Mutating a nanobody against UPF0310 protein BSQ44_00510

The target is UPF0310 protein BSQ44_00510 from Pseudomonadota: MAFWMGVASAQHARGGRDGGFAQLGHGKHIAVKSLRKGDWIVYYSPREGMGEGEVVQAFTTIGRVSSDAPYRAEQAMNFNPYRVDVDYLKDARPAPIKPLLDRLRLTRDQGAHWGMVLRGPKHRLDEEDMRLIAEAMGVLVEFESFQD

The starting nanobody, numbered sequentially along its chain, is: EVQLVESGGGLVKPGGSLRLSCAASGFTFSDYVMAWFRQAPGKEREFVSAIRKDGGTYYADSVKGRFTISRDNAKNSLYLQMNSLRAEDTAVYYCAAFRRKGGSSFEVYWGQGTLVTVSS

Computed backbone of the complex, before any changes:
């Protein structure tokens, strides 16, 4: 069981939640290749839209990978991204990252440079960071019900 | 009929202690993750503590080191020992039971709550 943070706009994260899938790194296989059924994924969204829009800086969606392996989808002509299916926790609420910066192992030793460690489409988390995020999103008890 | 009945709330001075209990019936208590939540007037309900089926425990940062959650599966009971109480701990405390139903669905039961008032 592994724990992953995907980085995408809030619009893209909600699109994946509504469609029941995760798609990372502009749909490249390498971005989702290591995701396995039973892994957890949370999206961090710096902004509402890609490269623009209102600042969000929040964890936006969280779920558990439900497909056995990545598959290709047809999204547009000449765009066939790789995806995994995700059972998203529907009661999760967006949680700002700033109150968590000094508690997350991902960011707590980065000082003012915390934003730099969130560059890139996907990051591995430890279980303690995922638990902290799940708590901030209001779904800690749901998350813990899978750890037995 | 599922019931969760909290007891042990009351008025206490800052620095004092209370022990909350939650008596459960109508379901297989040992199959559930048990939790305490609280809600102060005008605020959203917030997580306080949880205990898994295997006994693993979790606490909100605001209560770590002061509160201790425990369960007794033989008595179908959940407990919260609250020490070093502060004014900001004033709230209605709720017992909750969670079990997975499949996919991302959960079976959730809530108690009626017990009032804790911490005041000088």
């Amino acid at each position: 069981m592994a724990f992953w943070m995907g980085v995408a706009s809030a619009q893209h994260a909600r699109g994946g939640r509504d469609g029941g899938f995760a798609q990372l790194g502009h749909g490249k296989h390498i971005a989702v290749k290591s995701l396995r059924k039973g892994d957890w994924i949370v999206y961090y969204s710096p902004r509402e839209g890609m490269g623009e829009g209102e600042v969000v800086q929040a964890f936006t969606t969280i779920g558990r990978v439900s497909s056995d392996a990545p598959y290709r989808a047809e999204q547009a002509m000449n765009f066939n991204p790789y995806r995994v299916d995700v059972d998203y926790l529907k009661d999760a609420r967006p949680a700002p990252i700033k109150p968590l910066l000094d508690r997350l192992r991902l960011t707590r030793d980065q000082g003012a440079h915390w934003g730099m460690v969130l560059r890139g489409p996907k990051h591995r988390l430890d279980e303690e960071d995922m638990r902290l995020i799940a708590e901030a999103m209001g779904v800690l008890v749901e998350f813990e019900s899978f750890q037995d | 009929e599922v019931q969760l009945v909290e007891s042990g709330g009351g008025l206490v001075k800052p620095g004092g202690s209370l022990r909350l209990s939650c008596a459960a019936s109508g379901f297989t208590f040992s199959d559930y993750v048990m939790a305490w939540f609280r809600q102060a007037p005008g605020k959203e309900r917030e997580f306080v503590s949880a205990i898994r089926k295997d006994g693993g425990t979790y606490y909100a940062d605001s209560v770590k080191g002061r509160f201790t959650i425990s369960r007794d599966n033989a008595k179908n009971s959940l407990y919260l020992q609250m020490n070093s109480l502060r004014a900001e701990d004033t709230a209605v405390y709720y017992c909750a039971a969670f079990r997975r139903k499949g996919g991302s669905s959960f079976e959730v039961y809530w108690g009626q709550g017990t009032l804790v008032t911490v005041s000088s």

All structures and outcomes here come from computation, and none has been measured in an experiment.

In the binder's CDR3, Arg100 rests against target Ser145 and Phe146, while Ser104 touches target Asp87 and hydrogen-bonds to the backbone of Tyr88. Where does a variant with Arg100 to Met and Ser104 to Thr land relative to the parent sequence? Far below it in predicted binding, with no reliable pose. This pair alone cannot show which mutation is responsible.

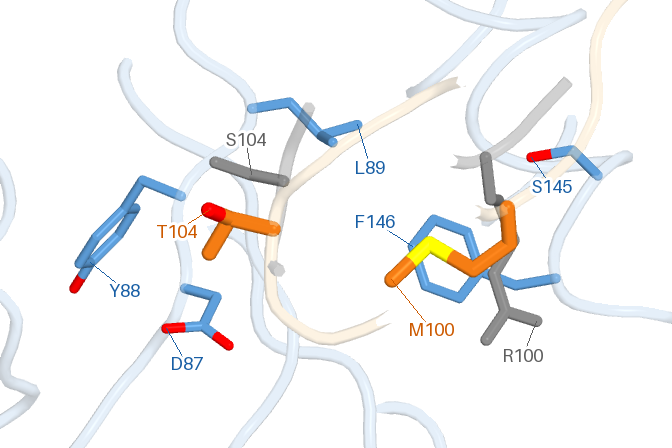
Arg100 to Met and Ser104 to Thr near target Asp87, Tyr88, Ser145 and Phe146, with old side chains gray, new ones orange and target residues blue. These views use one predicted model apiece and draw its polar contacts as dashes; some don't hold up in repeat predictions, and the text doesn't count them.

Binder Arg52, in CDR2, forms a salt bridge with target Glu144, and binder Gly103 grazes target Asp87 and Phe146. Does Arg52 to Lys with Gly103 to Asn improve binding? No, predicted binding declines, and the binder's placement becomes uncertain. Lysine may reach Glu144 less well, though either mutation could be at fault.

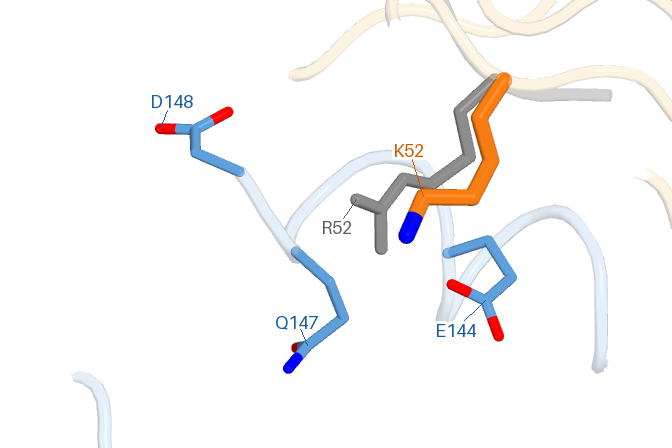
Arg52 to Lys beside target Glu144, Gln147 and Asp148.

Phe98 in CDR3 lies against target Val141 and Glu142. Is the Phe98 to Asp variant worse at binding than the parent sequence? Yes, it is predicted to be far worse, and no convincing complex emerges. A carboxylate probably suits neither the nonpolar valine nor the acidic glutamate.

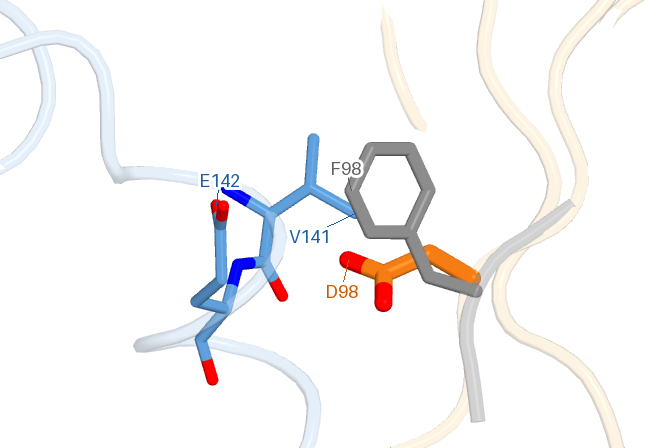
Phe98 to Asp, laid onto the parent pose, with target Val141 and Glu142.

Phe106, also in CDR3, contacts target Leu89, Glu142 and Phe146. Does Phe106 to Arg favor binding or disfavor it? The model strongly disfavors it and finds no dependable pose. Arginine could in principle pair with Glu142, but the hydrophobic neighbors seem to matter more.

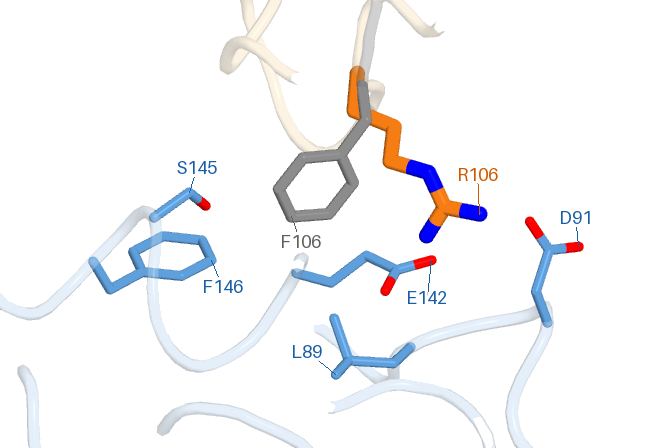
Phe106 to Arg, laid onto the parent pose, with target Leu89, Glu142 and Phe146.

Could binder Ser104 to Ile, which replaces the serine touching target Asp87 and Tyr88, weaken the interaction? Yes, a large loss is predicted, leaving no trustworthy pose. A bulky, branched side chain may not fit so near the target's backbone.

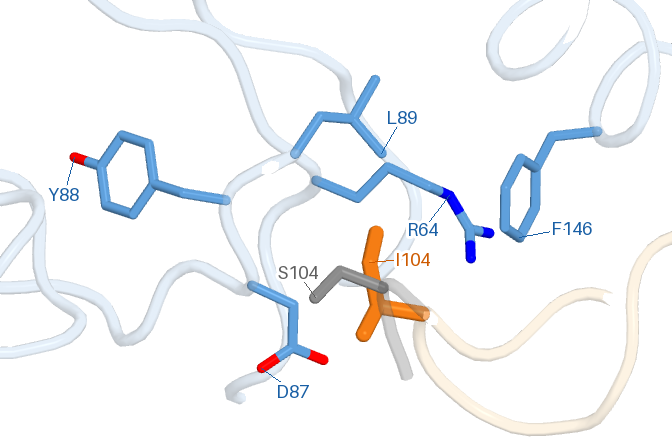
Ser104 to Ile near target Asp87, Tyr88 and Leu89.

Gly103 in CDR3 only brushes target Asp87 and Phe146. Where does Gly103 to Phe land relative to the parent sequence? On par in the prediction, so glycine stays. The new residue meets target Lys37, Gly38 and Arg64 through Ser66, and its backbone hydrogen-bonds to Arg64. Contacts shift elsewhere, including loss of binder Ser104's bond to target Tyr88, which may offset the gains.

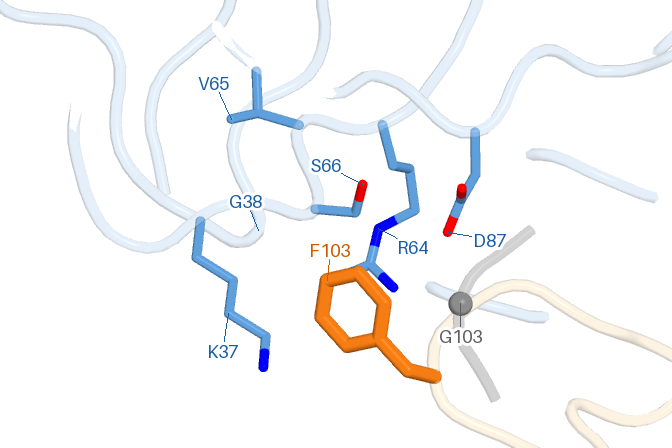
Gly103 to Phe, with the old binder laid onto the new pose, near target Lys37, Gly38, Arg64 and Ser66.

Binder Phe106 sits among target Leu89, Glu142 and Phe146. Does Phe106 to Asp improve on the parent sequence? No, computed binding falls sharply, without a settled pose. Aspartate likely gives up hydrophobic packing while repelling Glu142.

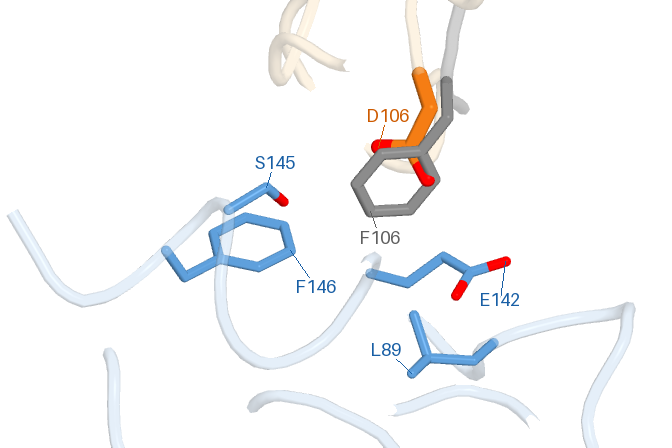
Phe106 to Asp among target Leu89, Glu142 and Phe146.

Ser104 to Asn puts an amide where the binder's hydroxyl meets target Asp87 and Tyr88. Is this variant worse at binding? Yes, far worse by prediction, and it cannot be placed reliably. Since polar asparagine fares like nonpolar isoleucine, size looks like the shared problem.

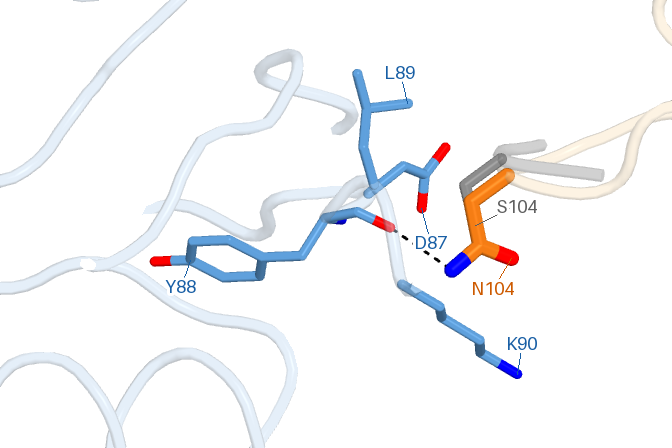
Ser104 to Asn near target Asp87, Tyr88 and Lys90.

Tyr58 in CDR2 leans on target Arg131 and hydrogen-bonds to Glu144, while binder Phe106 covers target Leu89, Glu142 and Phe146. Does Tyr58 to Trp with Phe106 to Glu favor binding or disfavor it? The prediction heavily disfavors the pair and offers no credible pose. Another charge at 106 could explain this, so tryptophan's own effect is unknown.

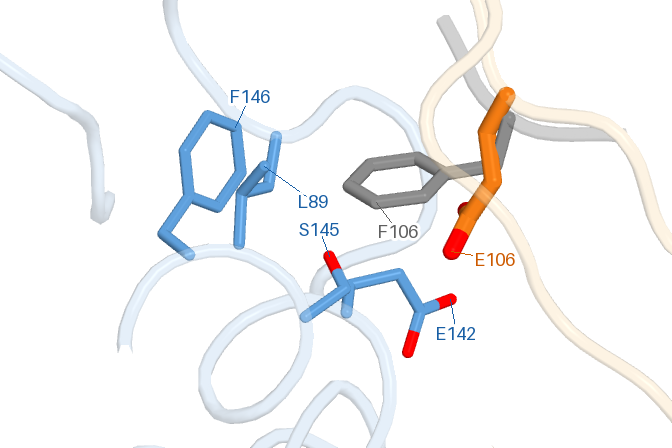
Phe106 to Glu, laid onto the parent pose, with target Leu89, Glu142 and Phe146.

Could binder Arg100 to Lys, at the contact with target Ser145 and Phe146, weaken the interaction? Unlikely; predicted binding stays similar, and the parent sequence is kept. Lysine holds on to Phe146 but loses Ser145, suggesting that arginine's guanidinium group is dispensable here.

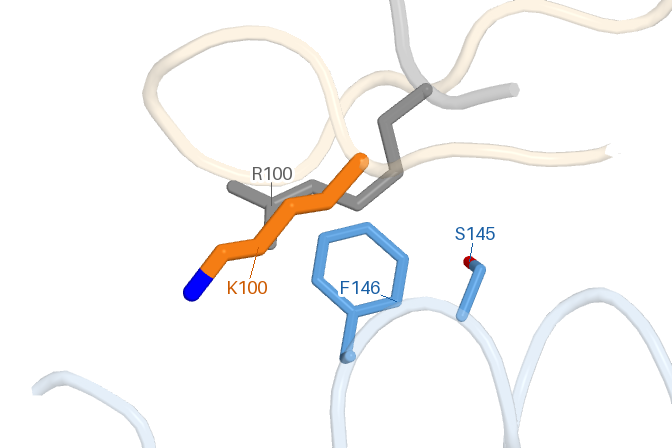
Arg100 to Lys beside target Ser145 and Phe146.

Lys53 in CDR2 scarcely reaches Asp148, the target's last residue. Where does Lys53 to Arg land relative to the parent sequence? Far above it in predicted binding, and this variant becomes the parent sequence. Arg53 lies against Asp148 with a salt bridge and a backbone hydrogen bond, and binder Asp54 now touches Asp148 too. The charge is unchanged, so arginine's longer reach and broader hydrogen-bonding group probably make the difference.

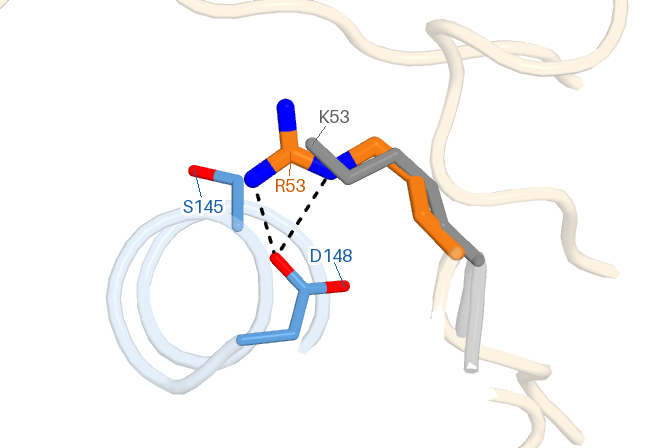
Lys53 to Arg near target Ser145 and Asp148.

Phe106 to Tyr adds a hydroxyl to the binder ring that meets target Leu89, Glu142 and Phe146. Does binding improve? No, it is predicted to decline steeply. Tyrosine gains a hydrogen bond to target Asp91 but loses Leu89, and binder Asp54 parts from target Asp148. The new polar bond apparently cannot replace phenylalanine's nonpolar fit.

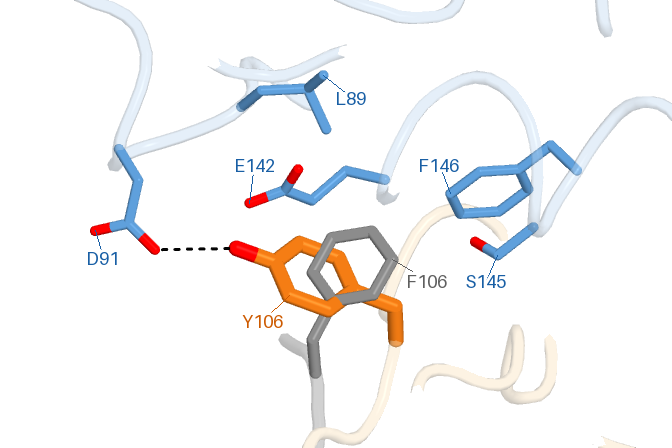
Phe106 to Tyr among target Leu89, Asp91, Glu142 and Phe146.

Binder Tyr58 touches target Arg131 and hydrogen-bonds to Glu144, and binder Phe98 touches target Val141 and Glu142. Is a variant with Tyr58 to Phe and Phe98 to Val worse at binding? No, it is predicted to be better, and both mutations are carried forward. Phe58 keeps both neighbors without the hydrogen bond, and Val98 keeps only Val141. These contacts do not explain the gain, and neither mutation can be credited alone.

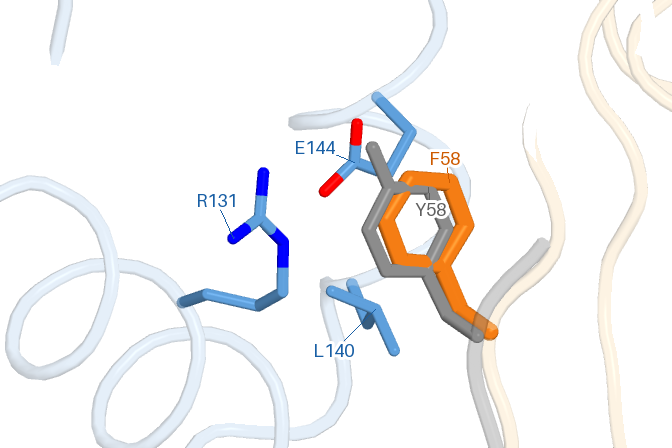
Tyr58 to Phe near target Arg131, Leu140 and Glu144.

Gly56 in CDR2 has no lasting contact with the target. Does Gly56 to Lys favor binding or disfavor it? Neither, the prediction suggests, and glycine remains. The lysine ends up near target Arg131, a like charge that presumably offers it nothing.

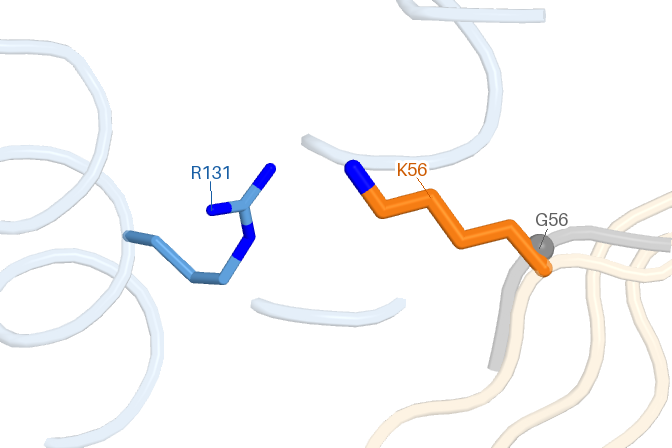
Gly56 to Lys beside target Arg131.

Binder Arg52 bridges to target Glu144 and touches Gln147 and Asp148, though it also lies near the target's positive Arg131. Could Arg52 to Tyr weaken the interaction? Yes, modelled binding is much weaker, with no clear pose. Losing the salt bridge is a plausible cause, and the earlier lysine variant hints that charge alone may not suffice.

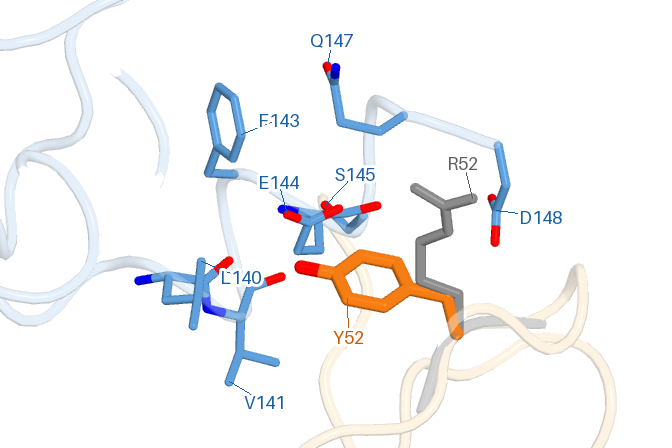
Arg52 to Tyr, laid onto the parent pose, with target Glu144, Gln147 and Asp148.

Binder Arg100 rests on target Ser145 and Phe146, and now also hydrogen-bonds to the Ser145 backbone. Where does Arg100 to Pro land relative to the parent sequence? Above it in predicted binding, so proline is adopted. It touches both target residues, while binder Ser104 regains a bond to the target's Tyr88 backbone and trades Asp87 for Lys90. Proline may stiffen CDR3 in a suitable shape.

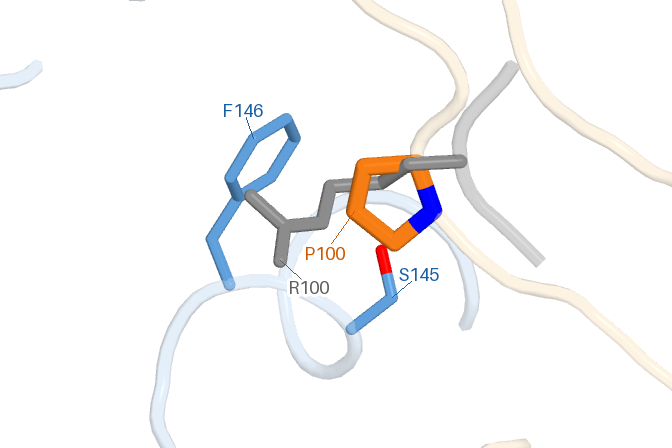
Arg100 to Pro beside target Ser145 and Phe146.

Binder Phe58 lies against target Arg131 and Glu144. Does Phe58 to His improve binding? No, the prediction is on a par, and phenylalanine stays. Histidine contacts target Arg131 and Leu140 and hydrogen-bonds to Glu135 but leaves Glu144, seemingly an even exchange.

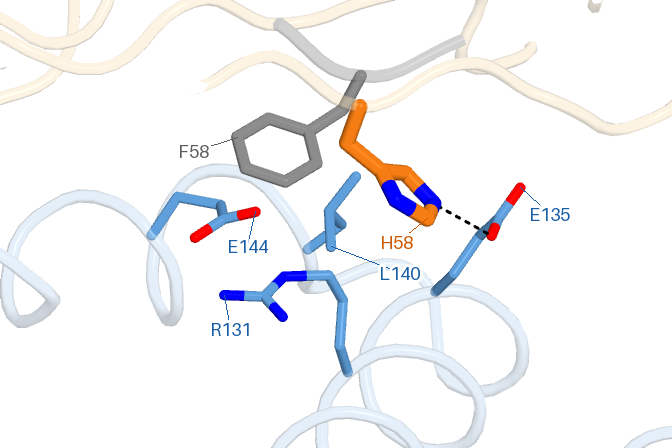
Phe58 to His near target Arg131, Glu135, Leu140 and Glu144.

The best design carries Lys53 to Arg, Tyr58 to Phe, Phe98 to Val and Arg100 to Pro, and is predicted to bind far better than the start: EVQLVESGGGLVKPGGSLRLSCAASGFTFSDYVMAWFRQAPGKEREFVSAIRRDGGTFYADSVKGRFTISRDNAKNSLYLQMNSLRAEDTAVYYCAAVRPKGGSSFEVYWGQGTLVTVSS

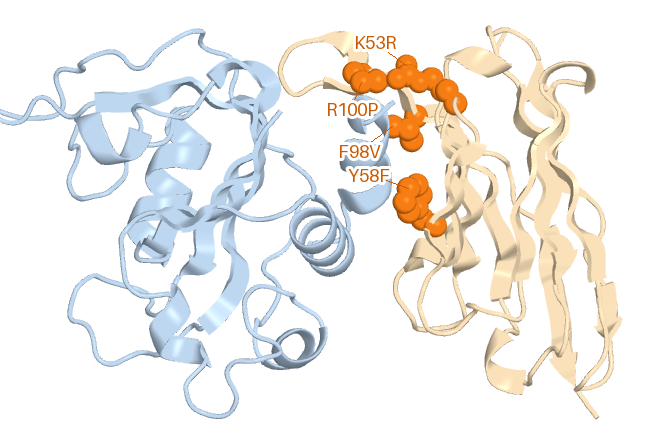
The final complex, with the target pale blue, the binder pale orange and side chains that differ from the start as orange spheres.

The predictions favor a binder that covers the target's C-terminal helix with nonpolar side chains. Binder Val33, Ala35, Phe37 and Phe47, none of them varied here, join Val98 around target Val141. Binder position 106 is best served by phenylalanine against target Leu89 and Phe146. For the acidic target residues Glu144 and Asp148, the predictions favor arginines at binder positions 52 and 53. In CDR3 they prefer proline at 100 and a small serine at 104, while position 58 accepts phenylalanine or histidine.

The mutations to avoid are a charge or even tyrosine at 106, aspartate at 98, larger side chains at 104 and replacement of Arg52. Extra contacts or hydrogen bonds do not by themselves bring better predicted binding.